# Side-chain substitutions in a minibinder against CheC

The target is chemotaxis protein CheC from Methanomicrobiales.

Target sequence: MELDPFQTDALRELGNIGAAHAATSLSQMLMSPIEMTVPEVQAVDIADMHNYIGNEISAIVVFQIQGEVADGGYIVVSMPQETIVRLTNQMLGTTDADREINEMDQSAAIEIGNIMISAFLDATAELLEIVMLPSPPALAIDMAHAAFESIIAQMAGDVNDILIFNTELTSEAPPIYGSIYMLPKPELMQQLFTMLEDLMTPLT

Starting binder sequence: GAEELEKQIAETEAELEQADVEKFDAFENKIAQVLANGQDFDAPPVVEAHEIYLKKKQHFDDVRQKLAGLIRELAEYRKANS

The two are predicted to dock like this:
């Protein structure tokens, strides 16, 4: 499925509403101001997703989408190792950036993922009147490509397109980056676009 | 009926908001314990504070799941009685 410019703009606005909610919760968790934006949203054919997945060790937090549709697919937060270490340091007031991911970083990754996904699903529920609730998460620390290959294998080809919400987190320089991947099953994808068309009738 | 489910949904929404506040309070206590104990992640007060935070987060998730169930029940009830 390809997005037209109107659908792309509507999804980007949904992503930025979710990002604003996530930033509030993350700022409280980190005890310092953090801004979060979604500068880009893309619909990508699953066959081409490797062109959009980073090639670094990342914390991959995976949630199954549930709610008013029985099985909505998956939603995934991908955060490079550098991002998780920096966020954990902000959370704890520490400065050691040279460490490898430890148990505390893994716990932080799960909680940060929960916050980000809850905010995105809340924004979806508010804006589109679709109740989508996350399953308990699964965490993988792996090369991002390898983790995503595993996720897609578990989906057994039920998904043709992936929505990618590229996120930028800004607190102290330099900015940190992450991505939210929504892998909706076709029924959910159709519901999202139907609601987005109804809601995002051009208002400019 | 639908009125009872709507009441339960409203109560659960308030519970979710409170659970979110309690989660953040537990997180702030965790930060205080980490700082008070010289960044020692193995100090008993730090470990306890982190576990309390995880428990509050789990409660938040449980309430969110409860809310989803109630919303689904209401939708099913209305469909069956339309």
């Amino acid at each position: 499925m390809e997005l037209d410019p109107f659908q792309t703009d509507a999804l980007r606005e949904l992503g930025n509403i979710g990002a604003a909610h996530a930033a509030t919760s993350l700022s409280q968790m980190l005890m310092s101001p953090i801004e979060m934006t979604v500068p880009e949203v893309q619909a990508v054919d699953i066959a081409d997703m490797h062109n959009y997945i980073g090639n670094e060790i990342s914390a991959i937090v995976v949630f199954q989408i549930q709610g008013e549709v029985a099985d909505g697919g998956y939603i995934v937060v991908s955060m490079p190792q550098e991002t998780i270490v920096r966020l954990t340091n902000q959370m704890l007031g520490t400065t050691d950036a040279d460490r490898e991911i430890n148990e505390m970083d893994q716990s932080a990754a799960i909680e940060i993922g929960n916050i980000m996904i809850s905010a995105f699903l809340d924004a979806t529920a508010e804006l589109l009147e679709i109740v989508m609730l996350p399953s308990p998460p699964a965490l993988a620390i792996d090369m991002a490509h390898a983790a995503f290959e595993s996720i897609i294998a578990q989906m057994a080809g039920d998904v043709n397109d992936i929505l990618i919400f590229n996120t930028e987190l800004t607190s102290e320089a330099p900015p940190i980056y992450g991505s939210i991947y929504m892998l909706p099953k076709p029924e959910l994808m159709q519901q999202l676009f139907t609601m987005l068309e109804d809601l995002m009738t051009p208002l400019t | 009926g639908a009125e009872e489910l709507e009441k339960q949904i409203a109560e659960t929404e308030a519970e979710l908001e409170q659970a979110d506040v309690e989660k953040f309070d537990a997180f702030e206590n965790k930060i205080a314990q980490v700082l008070a104990n010289g960044q020692d992640f193995d100090a008993p007060p730090v470990v306890e504070a982190h576990e309390i935070y995880l428990k509050k987060k789990q409660h938040f998730d449980d309430v969110r799941q409860k809310l989803a169930g109630l919303i689904r029940e209401l939708a099913e009830y209305r469909k069956a009685n339309s």

All structures and binding outcomes described here are computational predictions, not measurements.

## Round 1: F41L + I71V

F41L + I71V leaves predicted affinity about level with that of the starting design, which remains the reference, the best design so far. Both substitutions trim a hydrophobic side chain, one in the binder's loop and one in its second helix. Neither design adopts a reliable pose on the target, so no contacts can be compared.

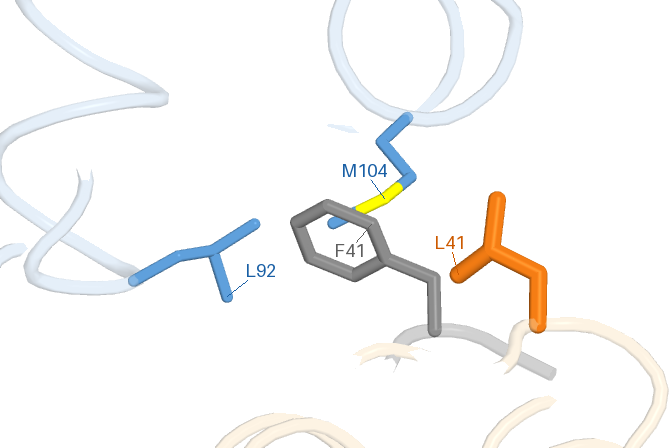
F41L is shown near target L92 and M104, with the old side chain gray, the new one orange and target residues blue. Throughout, dashed lines are the polar contacts of just the one model drawn; a bond that most other predictions lack is treated as absent in the text.

## Round 2: I31M + L35I + K57H

I31M + L35I + K57H ranks about even with the reference and is not kept. This variant does have definable contacts. In the binder's first helix, M31 rests against target L30, M31 and M91, while I35 makes no consistent contact. In the second, H57 packs against and hydrogen-bonds to target E111 and N114. These pairings are chemically plausible, yet bring no predicted gain.

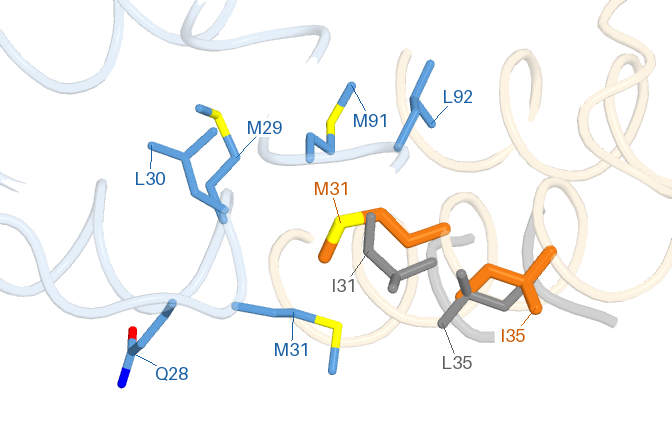
I31M and L35I are shown with target Q28, M29, L30, M31, M91 and L92.

## Round 3: Q39M + F60H + I71N

With Q39M + F60H + I71N, predicted affinity is lower. The binder's loop gains a hydrophobic methionine, while its second helix trades two nonpolar side chains for polar ones. The binding mode is uncertain before and after, so contacts offer no explanation.

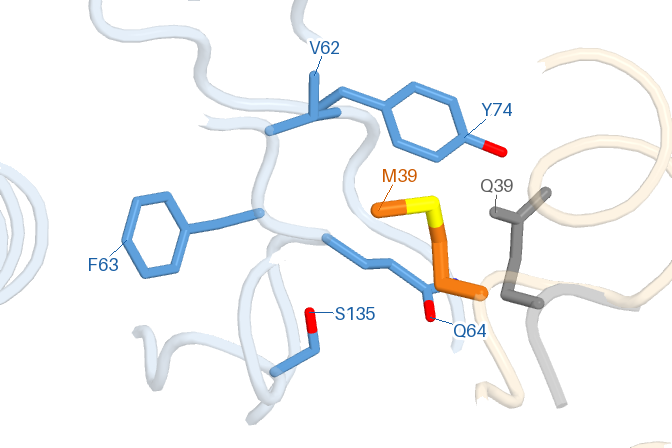
Q39M is shown with target V62, F63, Q64, Y74 and S135.

## Round 4: F24Y + F27Q

F24Y + F27Q comes out behind in the prediction. In the binder's first helix, one phenylalanine gains a hydroxyl and the other becomes an amide. Losing nonpolar surface may be the cost, although no dependable pose supports that inference.

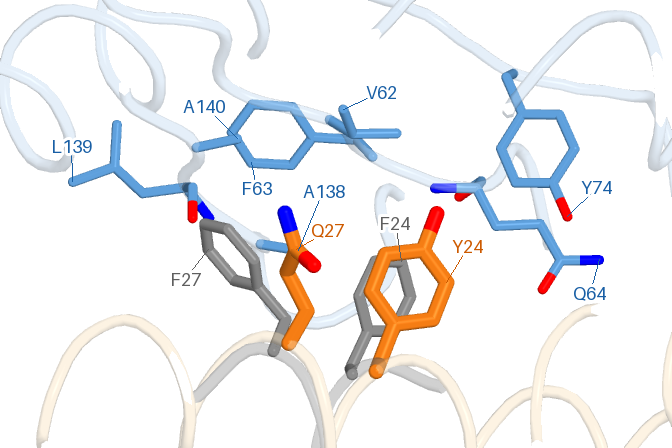
F24Y and F27Q are shown with target F63, Y74, L139 and neighbouring residues.

## Round 5: K23E + V34I + F41N

K23E + V34I + F41N makes little difference to predicted affinity and is set aside. It reverses a charge and enlarges a valine in the binder's first helix, and removes an aromatic ring from the loop. With the binder's placement unresolved, the tie says little about what these positions tolerate.

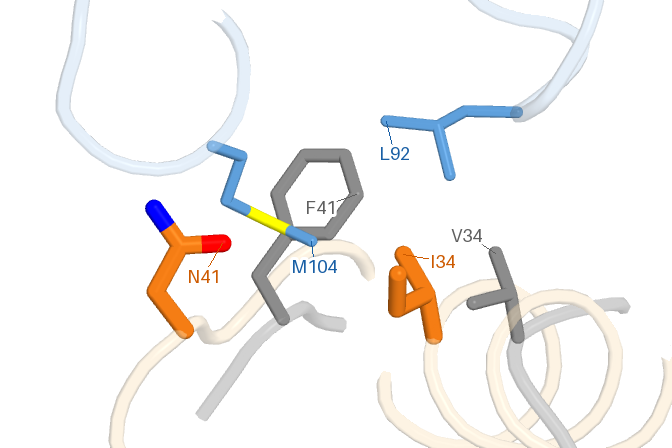
V34I and F41N are shown with target L92 and M104.

## Round 6: K23V + L35F

K23V + L35F ranks worse than the reference. The binder's first helix loses a positive charge and gains an aromatic ring. Valine is less suited to a helix than lysine, but no trustworthy pose identifies a cause.

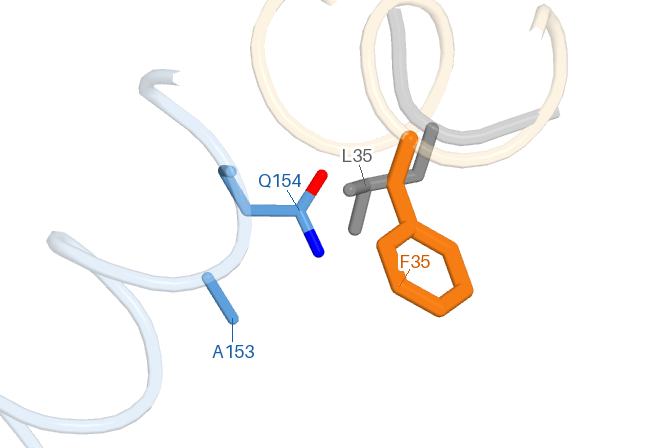
L35F is shown with target A153 and Q154.

## Round 7: F24H + I71Y

Predicted affinity is essentially unchanged by F24H + I71Y, so the reference stands. Each binder helix receives a ring able to hydrogen-bond in place of a purely hydrophobic side chain, but neither ring can be assigned a partner on the target.

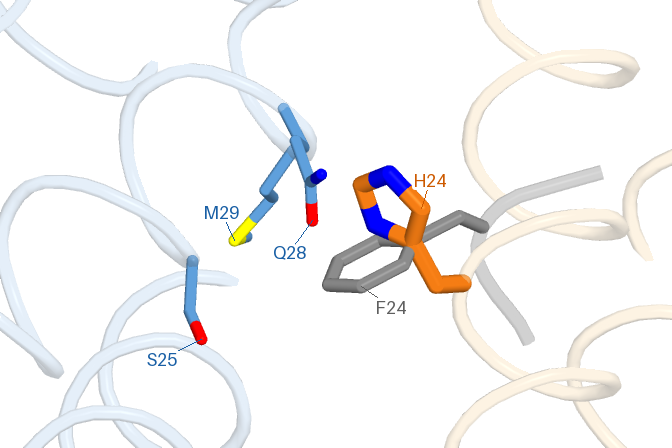
F24H is shown with target S25, Q28 and M29.

## Round 8: K57R + Q65V

K57R + Q65V draws level with the reference and is not adopted. In the binder's second helix, position 57 keeps its positive charge and position 65 becomes smaller and nonpolar. The docking remains ambiguous.

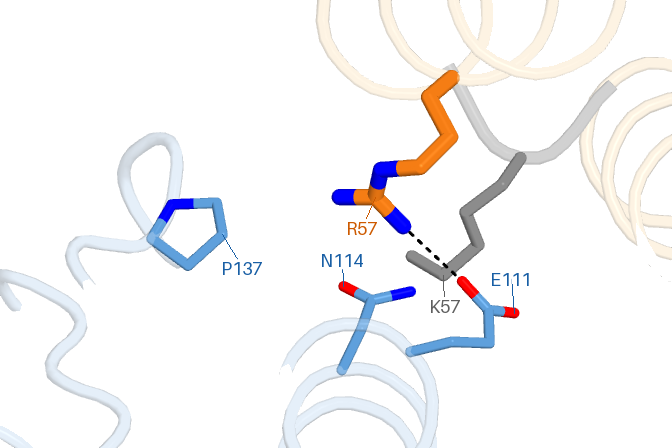
K57R is shown with target E111, N114 and P137.

## Round 9: Y53R + R64V

For Y53R + R64V, predicted affinity is lower. The binder's second helix exchanges an aromatic ring for a charge at 53, and a long hydrogen-bond donor for a short branched side chain at 64. There are no reliable contacts to show which matters.

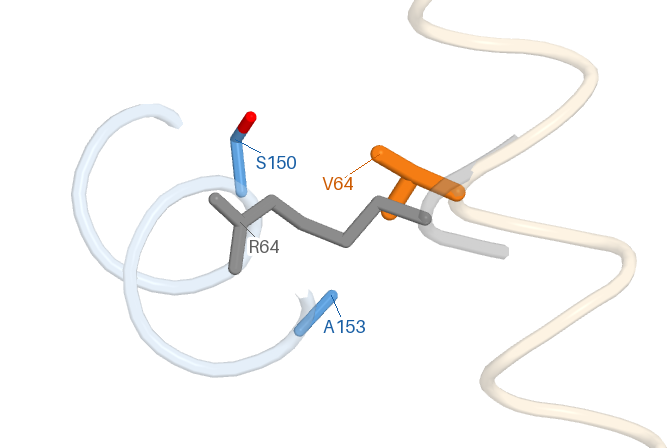
R64V is shown with target S150 and A153.

## Round 10: H50F + Y53R

H50F + Y53R also ranks worse. Phenylalanine removes the hydrogen-bonding capacity at binder position 50, one helical turn from the new arginine. Y53R is common to this loss and the previous one, which casts suspicion on it, though it is not tested alone and the pose stays undefined.

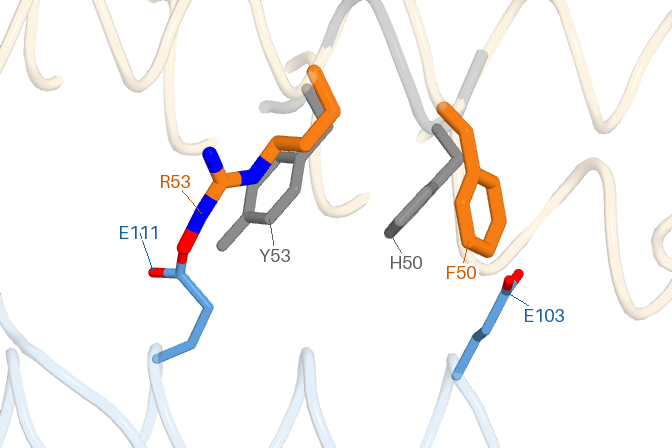
Y53R and H50F are shown with target E103 and E111.

## Round 11: F24H + F27S + A68N

F24H + F27S + A68N falls behind the reference in the prediction. All three binder positions become more polar, and position 27 loses most of its bulk. Since F24H also appears in a neutral variant, the other two are likelier causes, but there is no settled interface to check.

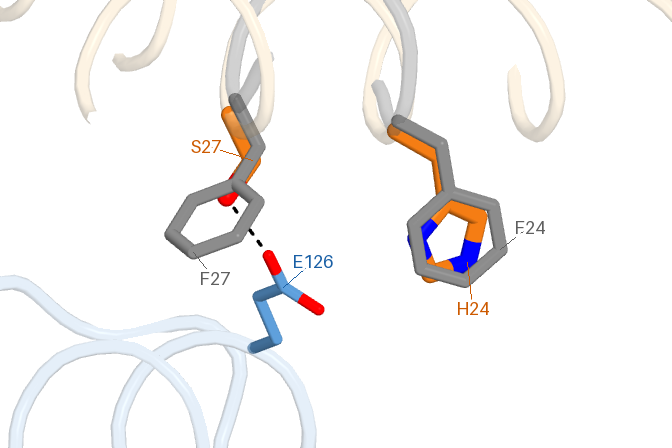
F24H and F27S are shown with target E126.

## Round 12: K23M + H50Y + Y53F

Predicted affinity is lower with K23M + H50Y + Y53F. The binder loses a charge at 23, gains a larger ring at 50 and keeps its ring at 53 without the hydroxyl. This more hydrophobic surface still finds no clear seat on the target.

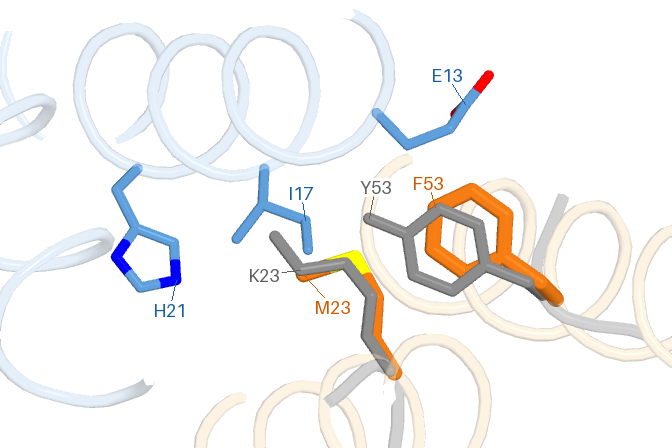
Y53F and K23M are shown with target E13, I17 and H21.

## Round 13: F24W + R72F

F24W + R72F ranks worse, leaving the starting design as the reference. It adds aromatic bulk to both binder helices and removes a charge from the second. No credible pose emerges to account for the loss.

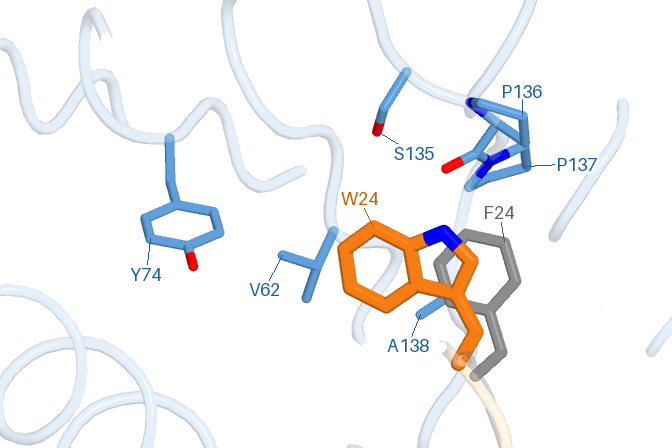
F24W is shown with target V62, Y74 and S135 through A138.

## Round 14: K30F + K57L + Q65L

With K30F + K57L + Q65L, predicted affinity is far higher, and this design becomes the reference. Three polar binder residues turn hydrophobic, and a defined interface replaces the uncertain placement of the starting design. F30, in the first helix, lies against target M104. In the second helix, L57 meets target I110, while L65 only grazes target Q66 and P136.

M104 and I110 are nonpolar residues on one target helix, and they probably suit a ring and a leucine better than they suit charged lysines. That reading fits the earlier variants carrying histidine or arginine at 57, which bring no gain. The slight contact of L65 suggests a smaller role, but the three substitutions arrive together and none can take the credit alone.

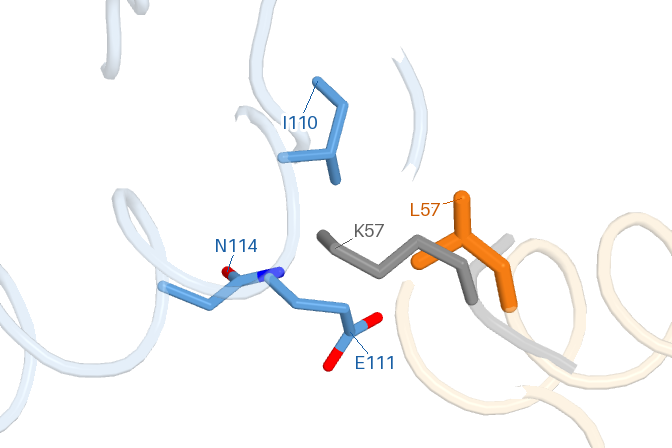
K57L is shown with target I110, E111 and N114.

## Round 15: D61I + A68L

D61I + A68L comes out far behind in the prediction and is discarded. Both positions lie in the binder's second helix. D61 touches target P136, and I61 reaches P137 as well, while L68 keeps the contacts of A68 with target Q66 and L133. Binder R72 also gains a hydrogen bond to the backbone of target G67 and a salt bridge with target D71.

The losses lie elsewhere along the helix. Binder L57 leaves target I110, binder R64 loses its hydrogen bond to target N114, and binder I71 no longer rests on target G67. The added hydrophobic bulk may shift the helix, giving up contacts that matter more than those it gains.

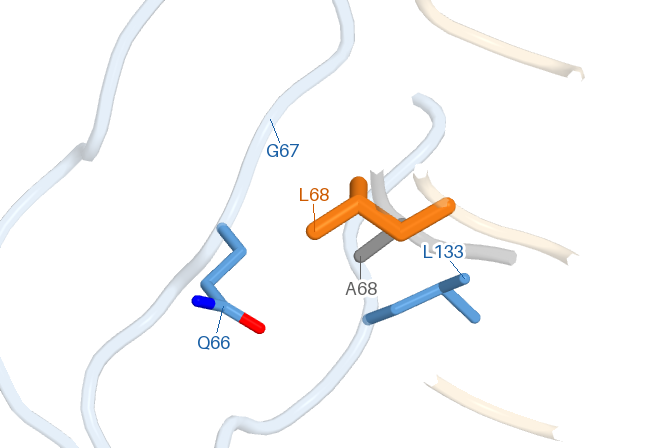
A68L is shown with target Q66, G67 and L133.

## Round 16: K23R + Y53E + L65I

K23R + Y53E + L65I ranks worse than the reference and is dropped. Binder R23 preserves the salt bridge of K23 with target E111 but not its packing. Binder Y53 lies against target S107 and E111 and hydrogen-bonds to E111, whereas E53 makes only a hydrogen bond to S107. Binder I65 sits on target P136, which L65 merely brushes.

Elsewhere, binder F30 gains contact with target S107, but binder H50 loses its hydrogen bond to S107 and binder R64 its bond to the backbone of target P134. Replacing a ring with a negative charge near E111 is a plausible cause of the decline. Every variant that replaces Y53 ranks worse, although each carries other substitutions.

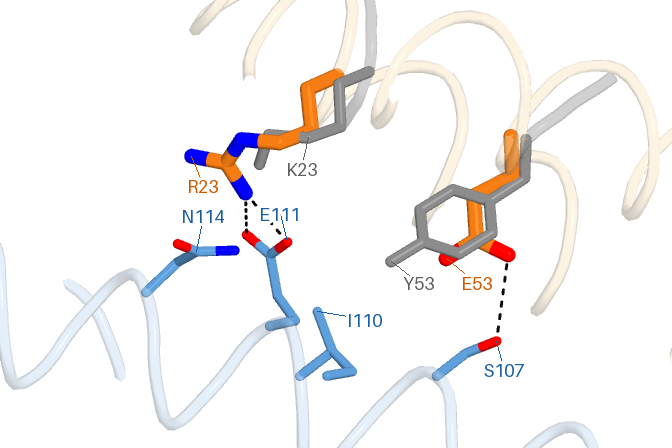
Y53E and K23R are shown with target S107, I110, E111 and N114.

## Round 17: I31V + R72Q

Predicted affinity is higher with I31V + R72Q, and both substitutions are kept. In the binder's first helix, I31 contacts target M104, while the smaller V31 contacts both M104 and M91. Neighbouring F30 now reaches target E103 too. In the second helix, Q72 stays against target A70 but lacks the hydrogen bond that R72 makes to the backbone of target E68.

The shorter side chain at 31 may let the helix settle closer to the methionines, outweighing the lost bond, though the effects of the two substitutions cannot be separated.

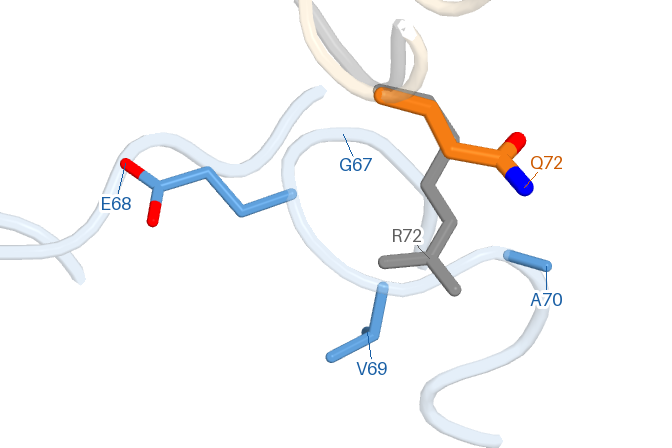
R72Q is shown with target G67, E68, V69 and A70.

## What CheC asks of a binder

The best design carries K30F + I31V + K57L + Q65L + R72Q. It ranks far better than the start, and its interface is predicted with confidence.

Final binder sequence: GAEELEKQIAETEAELEQADVEKFDAFENFVAQVLANGQDFDAPPVVEAHEIYLKKLQHFDDVRLKLAGLIQELAEYRKANS

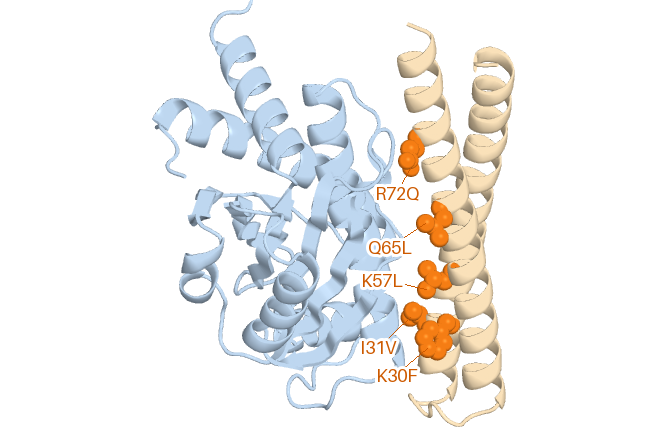
The final complex is shown with the target pale blue, the binder pale orange and side chains that differ from the start as orange spheres.

The predictions favor a hydrophobic face on the binder's first helix and loop. F24, F27, F30, V31, V34, L35 and F41 together cover a target patch built around M29, M91, L92 and M104, with rings at 27 and 30 and a compact side chain at 31. On the second helix, nonpolar L57 meets target I110, and L67, A68 and I71 gather around target L133.

Polar groups are favored where the target offers a partner. Binder K23 supplies a positive charge and Y53 a ring and hydroxyl for target E111, while binder H50 hydrogen-bonds to target S107. The long side chain of binder R64 bonds to target N114 and the backbone of P134 and S135.

With the caveat that every substitution is tested in combination, the predictions argue against lysines at 30 and 57, a small or polar residue at 27, a charge at 53, and added bulk at 61 and 68 together. Hydrophobic side chains appear to help where they meet a nonpolar partner and leave the surrounding contacts in place.